Side-chain variants of a minibinder against ribosomal protein bL20

Near the C-terminus of large ribosomal subunit protein bL20 from Anaeromyxobacter dehalogenans, short helices and their connecting loops form a largely hydrophobic surface edged by aspartates. A 76-residue minibinder covers this surface with two helices. All structures here are predicted, and every outcome comes from a computed assessment of the interface, not from a measurement.

Target sequence: MRVKKGFKARRRRNRVLKLAKGFRGRRKNCYRRANQAVERALNYSTRDRRLKRREFRALWIVRINAAARQNGTTYSKLVAALRKAGVEIDRKILADLALALPGDFAAIVKTAQA

Starting binder: GLREELEEAERKFLKAVAIIKIIKRMRRKLKRNGRRYYRPTIRGFGRVIDGLYKYALRLVSRILRLRREVAEAEAQ

Structure prediction before any mutation:
Amino acid sequence: MRVKKGFKARRRRNRVLKLAKGFRGRRKNCYRRANQAVERALNYSTRDRRLKRREFRALWIVRINAAARQNGTTYSKLVAALRKAGVEIDRKILADLALALPGDFAAIVKTAQA
Amino acid sequence: GLREELEEAERKFLKAVAIIKIIKRMRRKLKRNGRRYYRPTIRGFGRVIDGLYKYALRLVSRILRLRREVAEAEAQ
């Protein structure tokens, strides 16, 4: 059947979709969606996120502990002192601070333990 | 005693204020840095500062109560 001139891109697209259906279009679409779901699961699996967080947290704690020991304390003592002073700060932030702003890190160590 | 509790609450309040000042300074320094890497850390400092203000306000309430209790105890 001849498609009249002036038909919108919708009609042209529909013809292409029909041809794709006859050639494995539906199977191809289901396969693509299944592959995308597998890829997301591999990238964002709960187990994978838990393992990455454990590895990052260990690295952050090592960095914080090294900086704490340079300031005459330990990781455990510092975290306890910060909690008693009302400071709730996560380990990534504290590790970034120890590296980026060591002078201010030293000041907060001294003040929290005073 | 009541006086010792009041003095401890006042020391804790002054410490909280000192820590707030340090954290505000650190946040300004990281904001001036401008790197995207620090954006989550800068947001985290905002939450820490808000929590410390709330903690400091609770200490003020406790200090005011203890001052009244000390005054009453000394009047008796």

The starting binder is the first baseline. Each variant is made from the current baseline and compared with it, and its mutations carry forward only if it becomes the new baseline.

1. The first variant changes binder isoleucine 19 to phenylalanine, tyrosine 38 to glycine, threonine 41 to tyrosine and glycine 44 to tyrosine. Ile19 lies against target Val87, Ile108, Thr111 and Ala112, Tyr38 against target Ala100, and the other two by target Ile93. Predicted affinity is essentially unchanged. Phe19 also reaches target Leu82 and Ala85, and Tyr44 hydrogen-bonds to the target backbone at Glu88 and Asp90, but Gly38 loses its contact. Gains and losses may cancel.

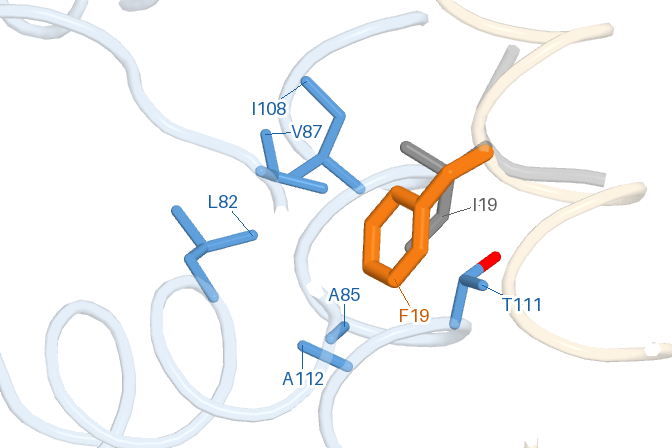
Isoleucine 19 to phenylalanine, with the old side chain gray, the new one orange, and target residues including Leu82, Val87 and Ile108 blue. Throughout, dashed lines are the polar contacts of just the one model drawn; only those that persist from model to model count as bonds in the text.

2. Lysine 29 goes to arginine, tyrosine 37 to serine, leucine 52 to isoleucine and tyrosine 55 to glutamine. Lys29 forms a salt bridge with target Asp104, Tyr37 hydrogen-bonds to target Asp96, and Leu52 and Tyr55 cover the target from Ala85 to Val87. The variant scores far below the baseline. It cannot be placed reliably on the target, so the cause remains open.

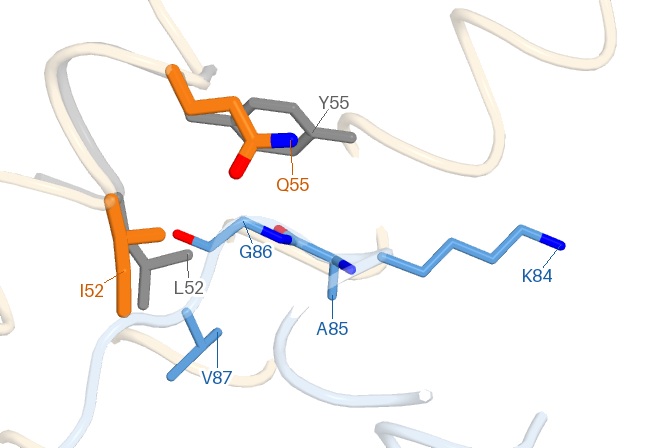
Tyrosine 55 to glutamine and leucine 52 to isoleucine, beside target Lys84 through Val87.

3. This variant takes lysine 15 to serine, isoleucine 22 to tyrosine, threonine 41 to histidine and phenylalanine 45 to leucine. Lys15 hydrogen-bonds to the target's C-terminal backbone, Ile22 rests on target Ala107, Ile108 and Thr111, and Thr41 and Phe45 meet target Ile93. Predicted affinity decreases sharply. His41 and Leu45 keep their partners, but Ser15 and Tyr22 touch less of the target's last helix. Binder lysines also approach target arginines, so repulsion may compound poorer packing.

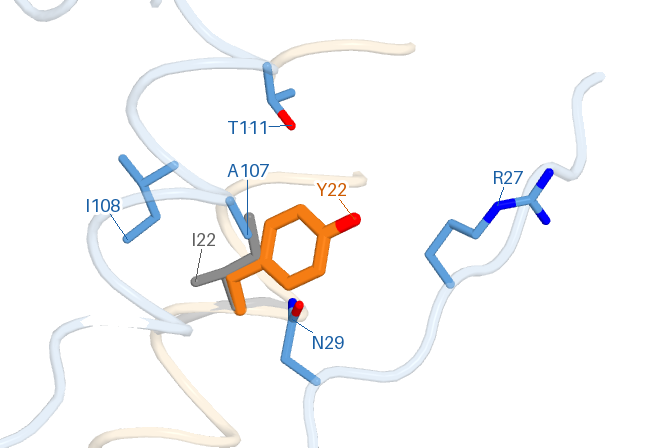
Isoleucine 22 to tyrosine, with target Arg27, Asn29, Ala107, Ile108 and Thr111.

4. Isoleucine 19, on the hydrophobic patch around target Val87, changes to phenylalanine, and leucine 57, which has no regular partner, to aspartate. The result is expected to be a weaker binder. Phe19 again extends its reach, and Asp57 pairs with Arg12 on the target's N-terminal helix. However, binder Thr41 loses its hydrogen bond to target Asp96, and arginines of the two chains draw together, which may outweigh the gains.

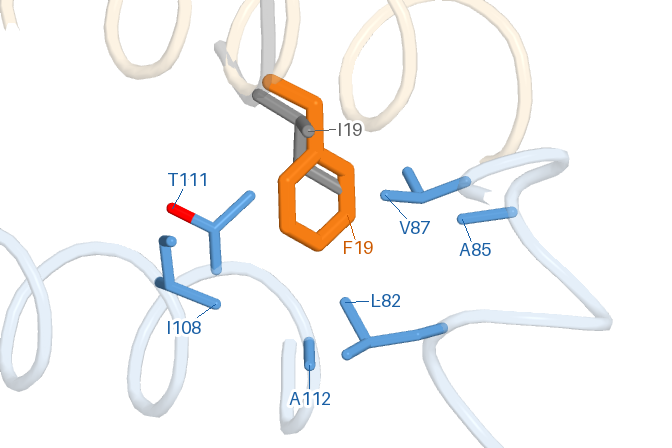
Isoleucine 19 to phenylalanine among target Leu82, Val87 and Ile108, with the old binder overlaid on the new pose.

5. Isoleucine 19 to phenylalanine and leucine 57 to aspartate recur, joined by tyrosine 37 to arginine, which replaces a hydrogen-bond partner of target Asp96. The variant scores below the baseline. Arg37 forms a salt bridge with target Asp48, and Asp57 with target Arg15. Binder Ile22 and Ile23 both leave target Ile108, suggesting that the new pairings come at the expense of central packing.

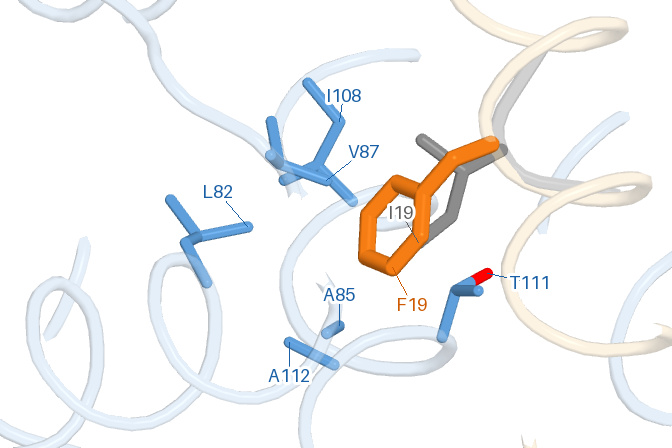
Isoleucine 19 to phenylalanine, near target Ala85, Val87, Thr111 and Ala112.

6. Isoleucine 23 changes to phenylalanine, tyrosine 37 to arginine, lysine 54 to alanine and leucine 57 to aspartate. Ile23 touches target Ile108 and Tyr37 target Asp96, while the other two lack regular partners. Predicted affinity increases, and this becomes the baseline. Phe23 spans target Val87, Ile89, Leu97 and Ile108, and Arg37 lies against target Tyr44. Asp57 pairs with target Arg15, and Ala54 grazes target Arg12. Fuller hydrophobic packing and less positive charge beside an arginine-rich helix may both help, though neither is tested alone.

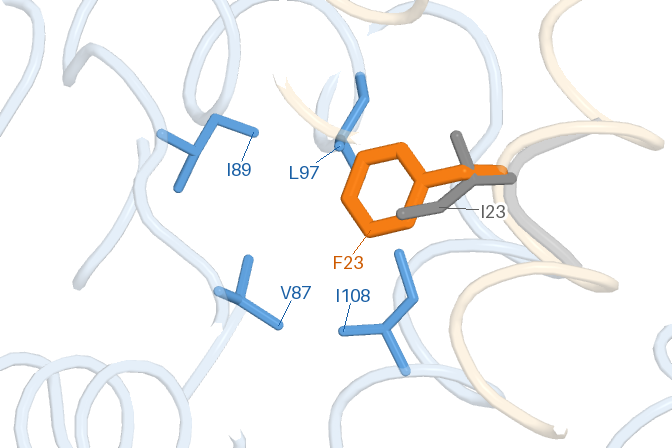
Isoleucine 23 to phenylalanine, with target Val87, Ile89, Leu97 and Ile108.

7. The mutations are phenylalanine 13 to leucine, isoleucine 19 to phenylalanine, leucine 52 to alanine and arginine 67 to aspartate. Phe13 now covers target Val16, Leu19, Ala20 and Phe23, a patch that Arg67 skims, while Ile19 and Leu52 share target Val87. Predicted affinity decreases greatly. The binder shifts, and although Asp67 pairs with target Arg13, Leu13 keeps only target Val16 and Ala52 loses contact. The smaller side chains probably leave hydrophobic surface uncovered.

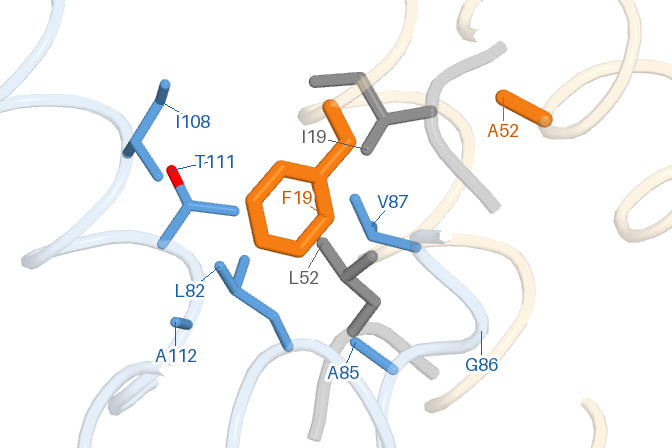
Isoleucine 19 to phenylalanine and leucine 52 to alanine, around target Gly86, Val87 and Ile108.

8. Phenylalanine 13 to leucine is combined with leucine 52 to glycine and aspartate 57 to glutamate. Phe13 and Asp57 lie on the target's N-terminal helix, and Leu52 on the target loop at Gly86 and Val87. This variant scores below the baseline. The binder moves, and none of the new residues holds a contact. Glycine removes the side chain that covered the loop and may also loosen the binder's second helix.

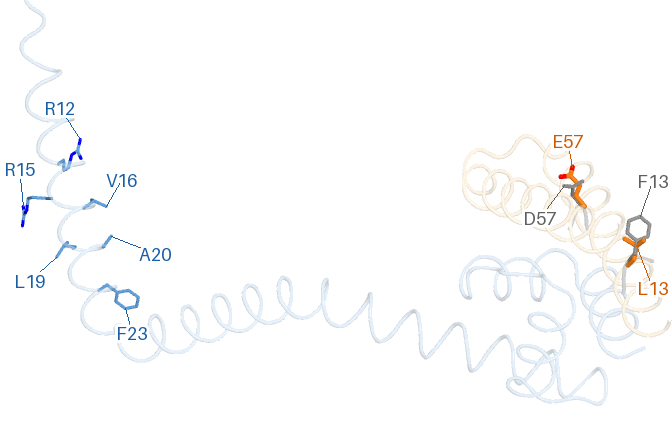
Phenylalanine 13 to leucine and aspartate 57 to glutamate, along target Arg12, Arg15, Val16 and Phe23.

9. Asparagine 33, which touches target Leu42, changes to arginine, and aspartate 57, paired with target Arg15, to glutamate. The variant is expected to be a stronger binder and becomes the baseline. In a shifted pose, Arg33 hydrogen-bonds to the backbone of target Ala100. Glu57 has no regular partner, and other contacts with the target's N-terminal helix disappear, so the contacts do not readily explain the gain.

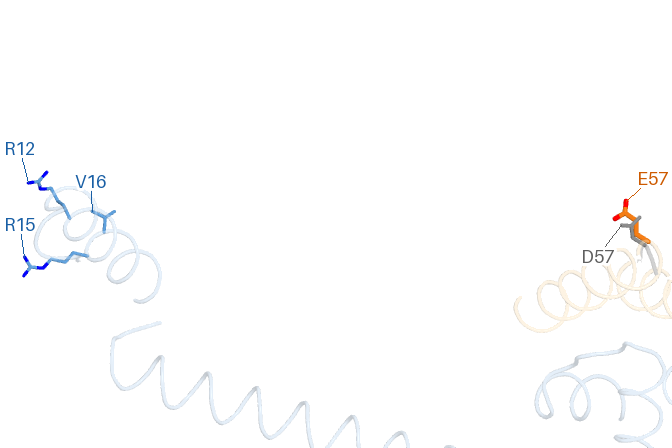
Aspartate 57 to glutamate, with target Arg12, Arg15 and Val16.

10. Arginine 3, free of the target, changes to glutamate, and arginine 33, bonded to target Ala100, to leucine. The variant scores level with the baseline. Leu33 makes no lasting contact, while binder Glu3 pairs with target Lys5, and binder Glu7 and Glu10 with target Arg12. Either these salt bridges compensate, or the lost hydrogen bond matters little.

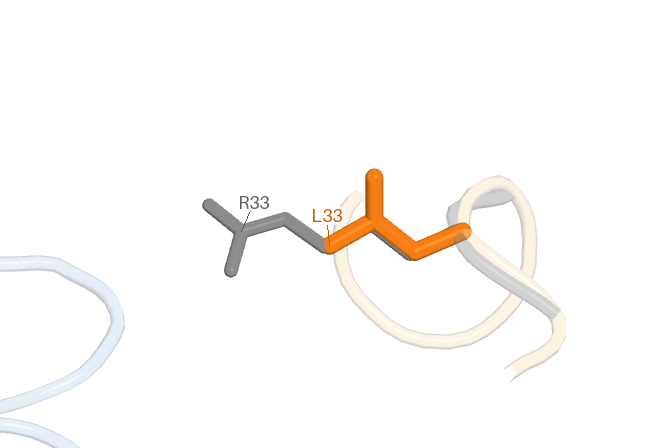
Arginine 33 to leucine, with no target residue near enough to draw.

11. Lysine 15 goes to valine, isoleucine 22 to arginine, lysine 29 to tyrosine and arginine 33 to phenylalanine. The original residues line the target from Ala100 to its C-terminus. Predicted affinity decreases steeply, and no dependable pose emerges. Plausibly, losing polar contacts while placing a charge against target Ala107 and Ile108 undermines the binder's first helix as an anchor.

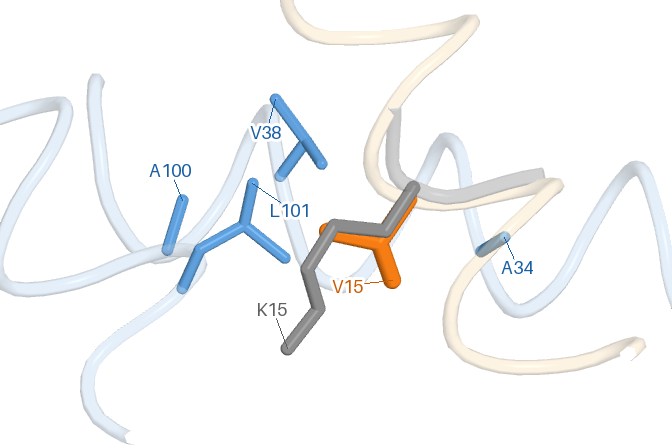
Lysine 15 to valine, with the old binder overlaid on the new pose beside target Ala34, Val38, Ala100 and Leu101.

12. This variant changes isoleucine 19 to asparagine, arginine 33 to leucine, phenylalanine 45 to tryptophan and valine 48 to asparagine. On the target, the old residues meet, in order, Val87 and Thr111, the Ala100 backbone, Ile93 and Leu97, and Ile89. It scores far below the baseline, and its placement is uncertain. The asparagines are likely contributors, since burying an amide against hydrocarbon is costly, but the bulky tryptophan may also interfere.

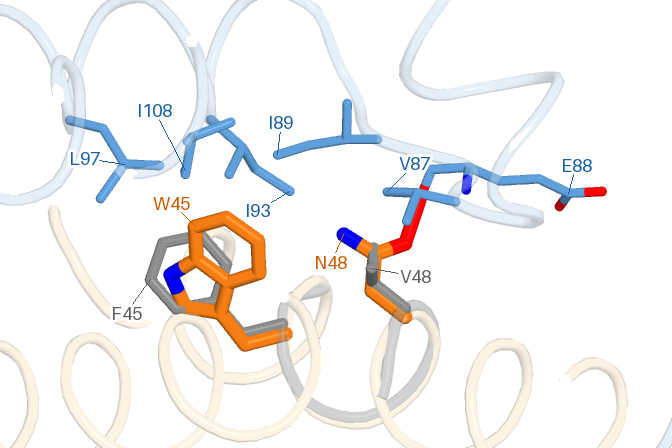
Phenylalanine 45 to tryptophan and valine 48 to asparagine, near target Ile89, Ile93 and Leu97.

13. Isoleucine 19 changes to asparagine and leucine 52 to serine, both at positions touching target Val87. A much weaker binder is expected. Asn19 hydrogen-bonds to target Thr111, but Ser52 loses contact, the pose shifts, and binder Lys15 gives up its backbone hydrogen bonds. The new polar interaction apparently cannot replace hydrophobic cover around the target valine.

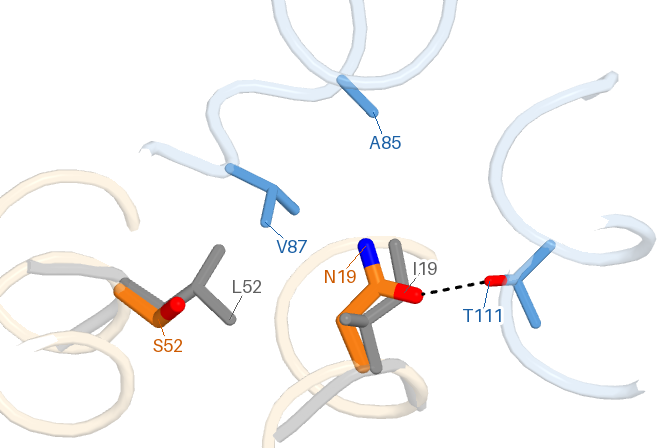
Isoleucine 19 to asparagine and leucine 52 to serine, with target Ala85, Val87 and Thr111.

14. Leucine 30 to tyrosine and arginine 33 to tyrosine alter the partners of target Leu101 and Ala100, respectively. Predicted affinity decreases. Tyr30 still rests on target Leu101, which Tyr33 only brushes, and the hydrogen bonds to target Ala100 and Asp96 are lost. The rings seem to add little packing in return.

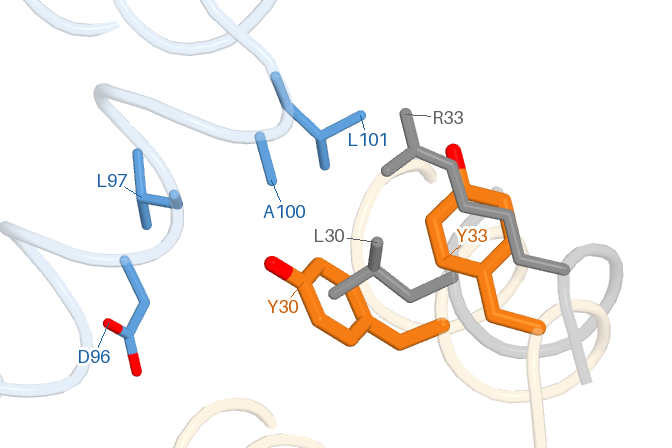
Leucine 30 and arginine 33 to tyrosine, beside target Asp96, Leu97, Ala100 and Leu101.

15. Isoleucine 19 goes to leucine, lysine 21 to glutamate and arginine 33 to methionine. Ile19 touches target Val87 and Thr111, Lys21 has no regular partner, and Arg33 bonds to target Ala100. The variant probably scores below the baseline. Leu19 keeps only target Thr111, the other new residues stay clear, and binder Phe45 leaves target Leu97. Looser central packing may outweigh renewed contact with the target's N-terminal helix.

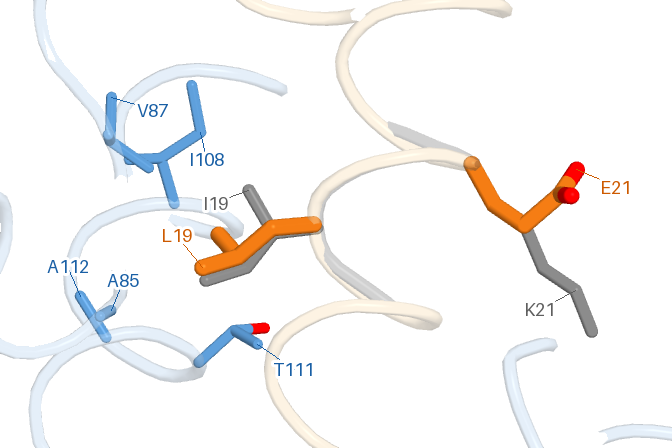
Isoleucine 19 to leucine and lysine 21 to glutamate, with target Val87, Ile108 and Thr111.

16. Lysine 15 changes to tyrosine, isoleucine 19 to tryptophan and methionine 26 to tryptophan. Lys15 and Ile19 meet the end of the target's last helix, and Met26 nestles among target Leu97, Leu101, Asp104 and Ile108. Predicted affinity decreases sharply. With no trustworthy pose, one can only suggest that three large rings overcrowd this face.

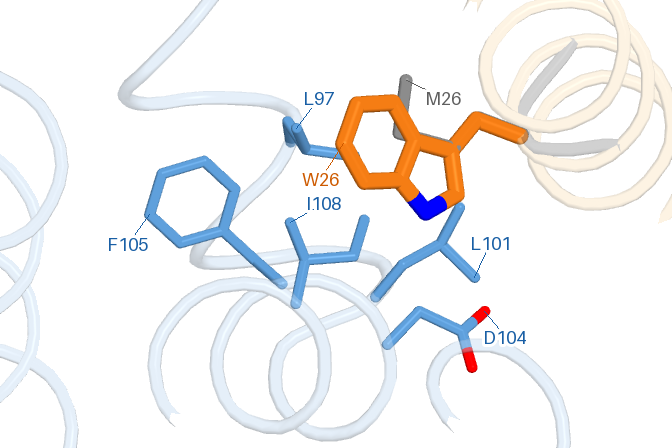
Methionine 26 to tryptophan, among target Leu97, Leu101, Asp104, Phe105 and Ile108.

17. The mutations are isoleucine 22 to tyrosine, valine 48 to lysine and leucine 52 to histidine. Ile22 sits on target Ala107 and Ile108, Val48 on target Ile89, and Leu52 on target Gly86 and Val87. The variant is expected to be a far weaker binder, and its position is unresolved. Added bulk, charge and polarity probably suit these nonpolar sites poorly.

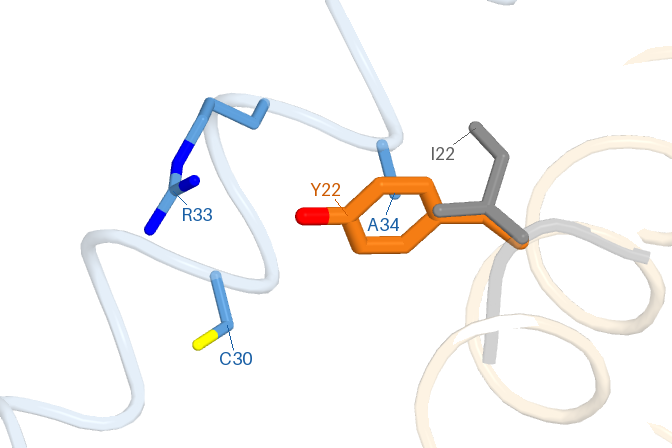
Isoleucine 22 to tyrosine, with the old binder overlaid on the new pose beside target Cys30, Arg33 and Ala34.

18. Lysine 15, hydrogen-bonded to the backbone of target Ala112 and Ala114, changes to isoleucine, and arginine 25, paired with target Asp104, to asparagine. Predicted affinity holds about steady. Both new side chains make only glancing contact, which suggests that these polar interactions are dispensable, perhaps because water competes for them and binder Lys29 still pairs with target Asp104.

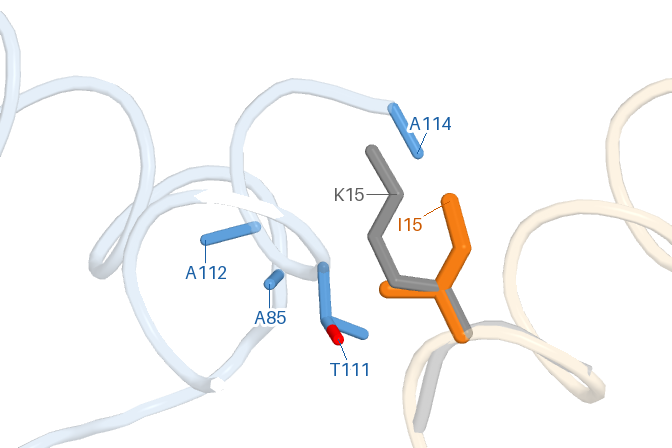
Lysine 15 to isoleucine, near target Ala85, Thr111, Ala112 and Ala114.

19. Isoleucine 19 changes to phenylalanine, phenylalanine 45 to valine and glutamate 57 to aspartate. Ile19 touches target Val87 and Thr111, Phe45 touches target Ile93 and Leu97, and Glu57 is unpaired. The variant scores slightly above the baseline and replaces it. Phe19 adds target Leu82, Ala85, Ile108 and Ala112, while Val45 keeps only target Leu97. Asp57 pairs with target Arg15, and binder Phe13 returns to the same helix. Phe19 and Asp57 also occur in lower-scoring variants, so any benefit probably depends on the surrounding sequence.

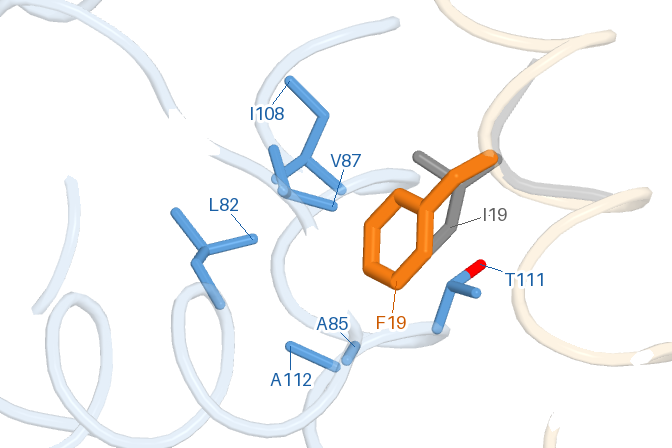
Isoleucine 19 to phenylalanine, with target Leu82, Ala85, Val87, Ile108, Thr111 and Ala112.

Variant 19 is the best design overall, scoring far above the start with a confidently predicted interface. It differs from the start at Phe19, Phe23, Arg33, Arg37, Val45, Ala54 and Asp57.

Final binder: GLREELEEAERKFLKAVAFIKIFKRMRRKLKRRGRRRYRPTIRGVGRVIDGLYAYADRLVSRILRLRREVAEAEAQ

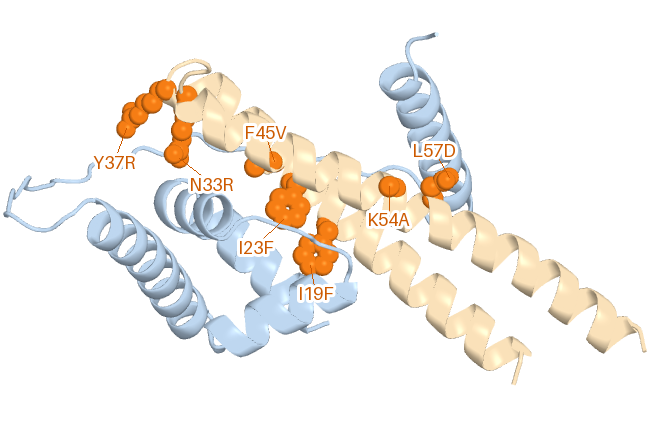
The final complex, with the target pale blue, the binder pale orange and side chains that differ from the start as orange spheres.

The predictions favor continuous hydrophobic cover over target Val87, Ile89, Leu97 and Ile108. In the best design, binder phenylalanines 19 and 23 supply it, although isoleucine also serves at 19. They are flanked by aliphatic side chains at binder positions 22, 45, 48 and 52 and a flexible methionine at 26. At the rim, binder Thr41 and Lys29 give target Asp96 and Asp104 polar partners. The target's N-terminal helix offers a second surface, where binder Phe13 and Val60 cover nonpolar residues and binder Asp57 meets the arginines, though variant 9 improves while giving up part of it.

The predictions disfavor polar residues at binder positions 19 and 48, tyrosine or arginine at 22, several large new rings on the first helix, and positive charges near the target's arginines. Every variant that replaces binder Leu52 scores below its baseline, whereas binder Lys15 and Arg25 can be exchanged with little predicted effect. Because the mutations always come in groups, these preferences are inferred from combinations.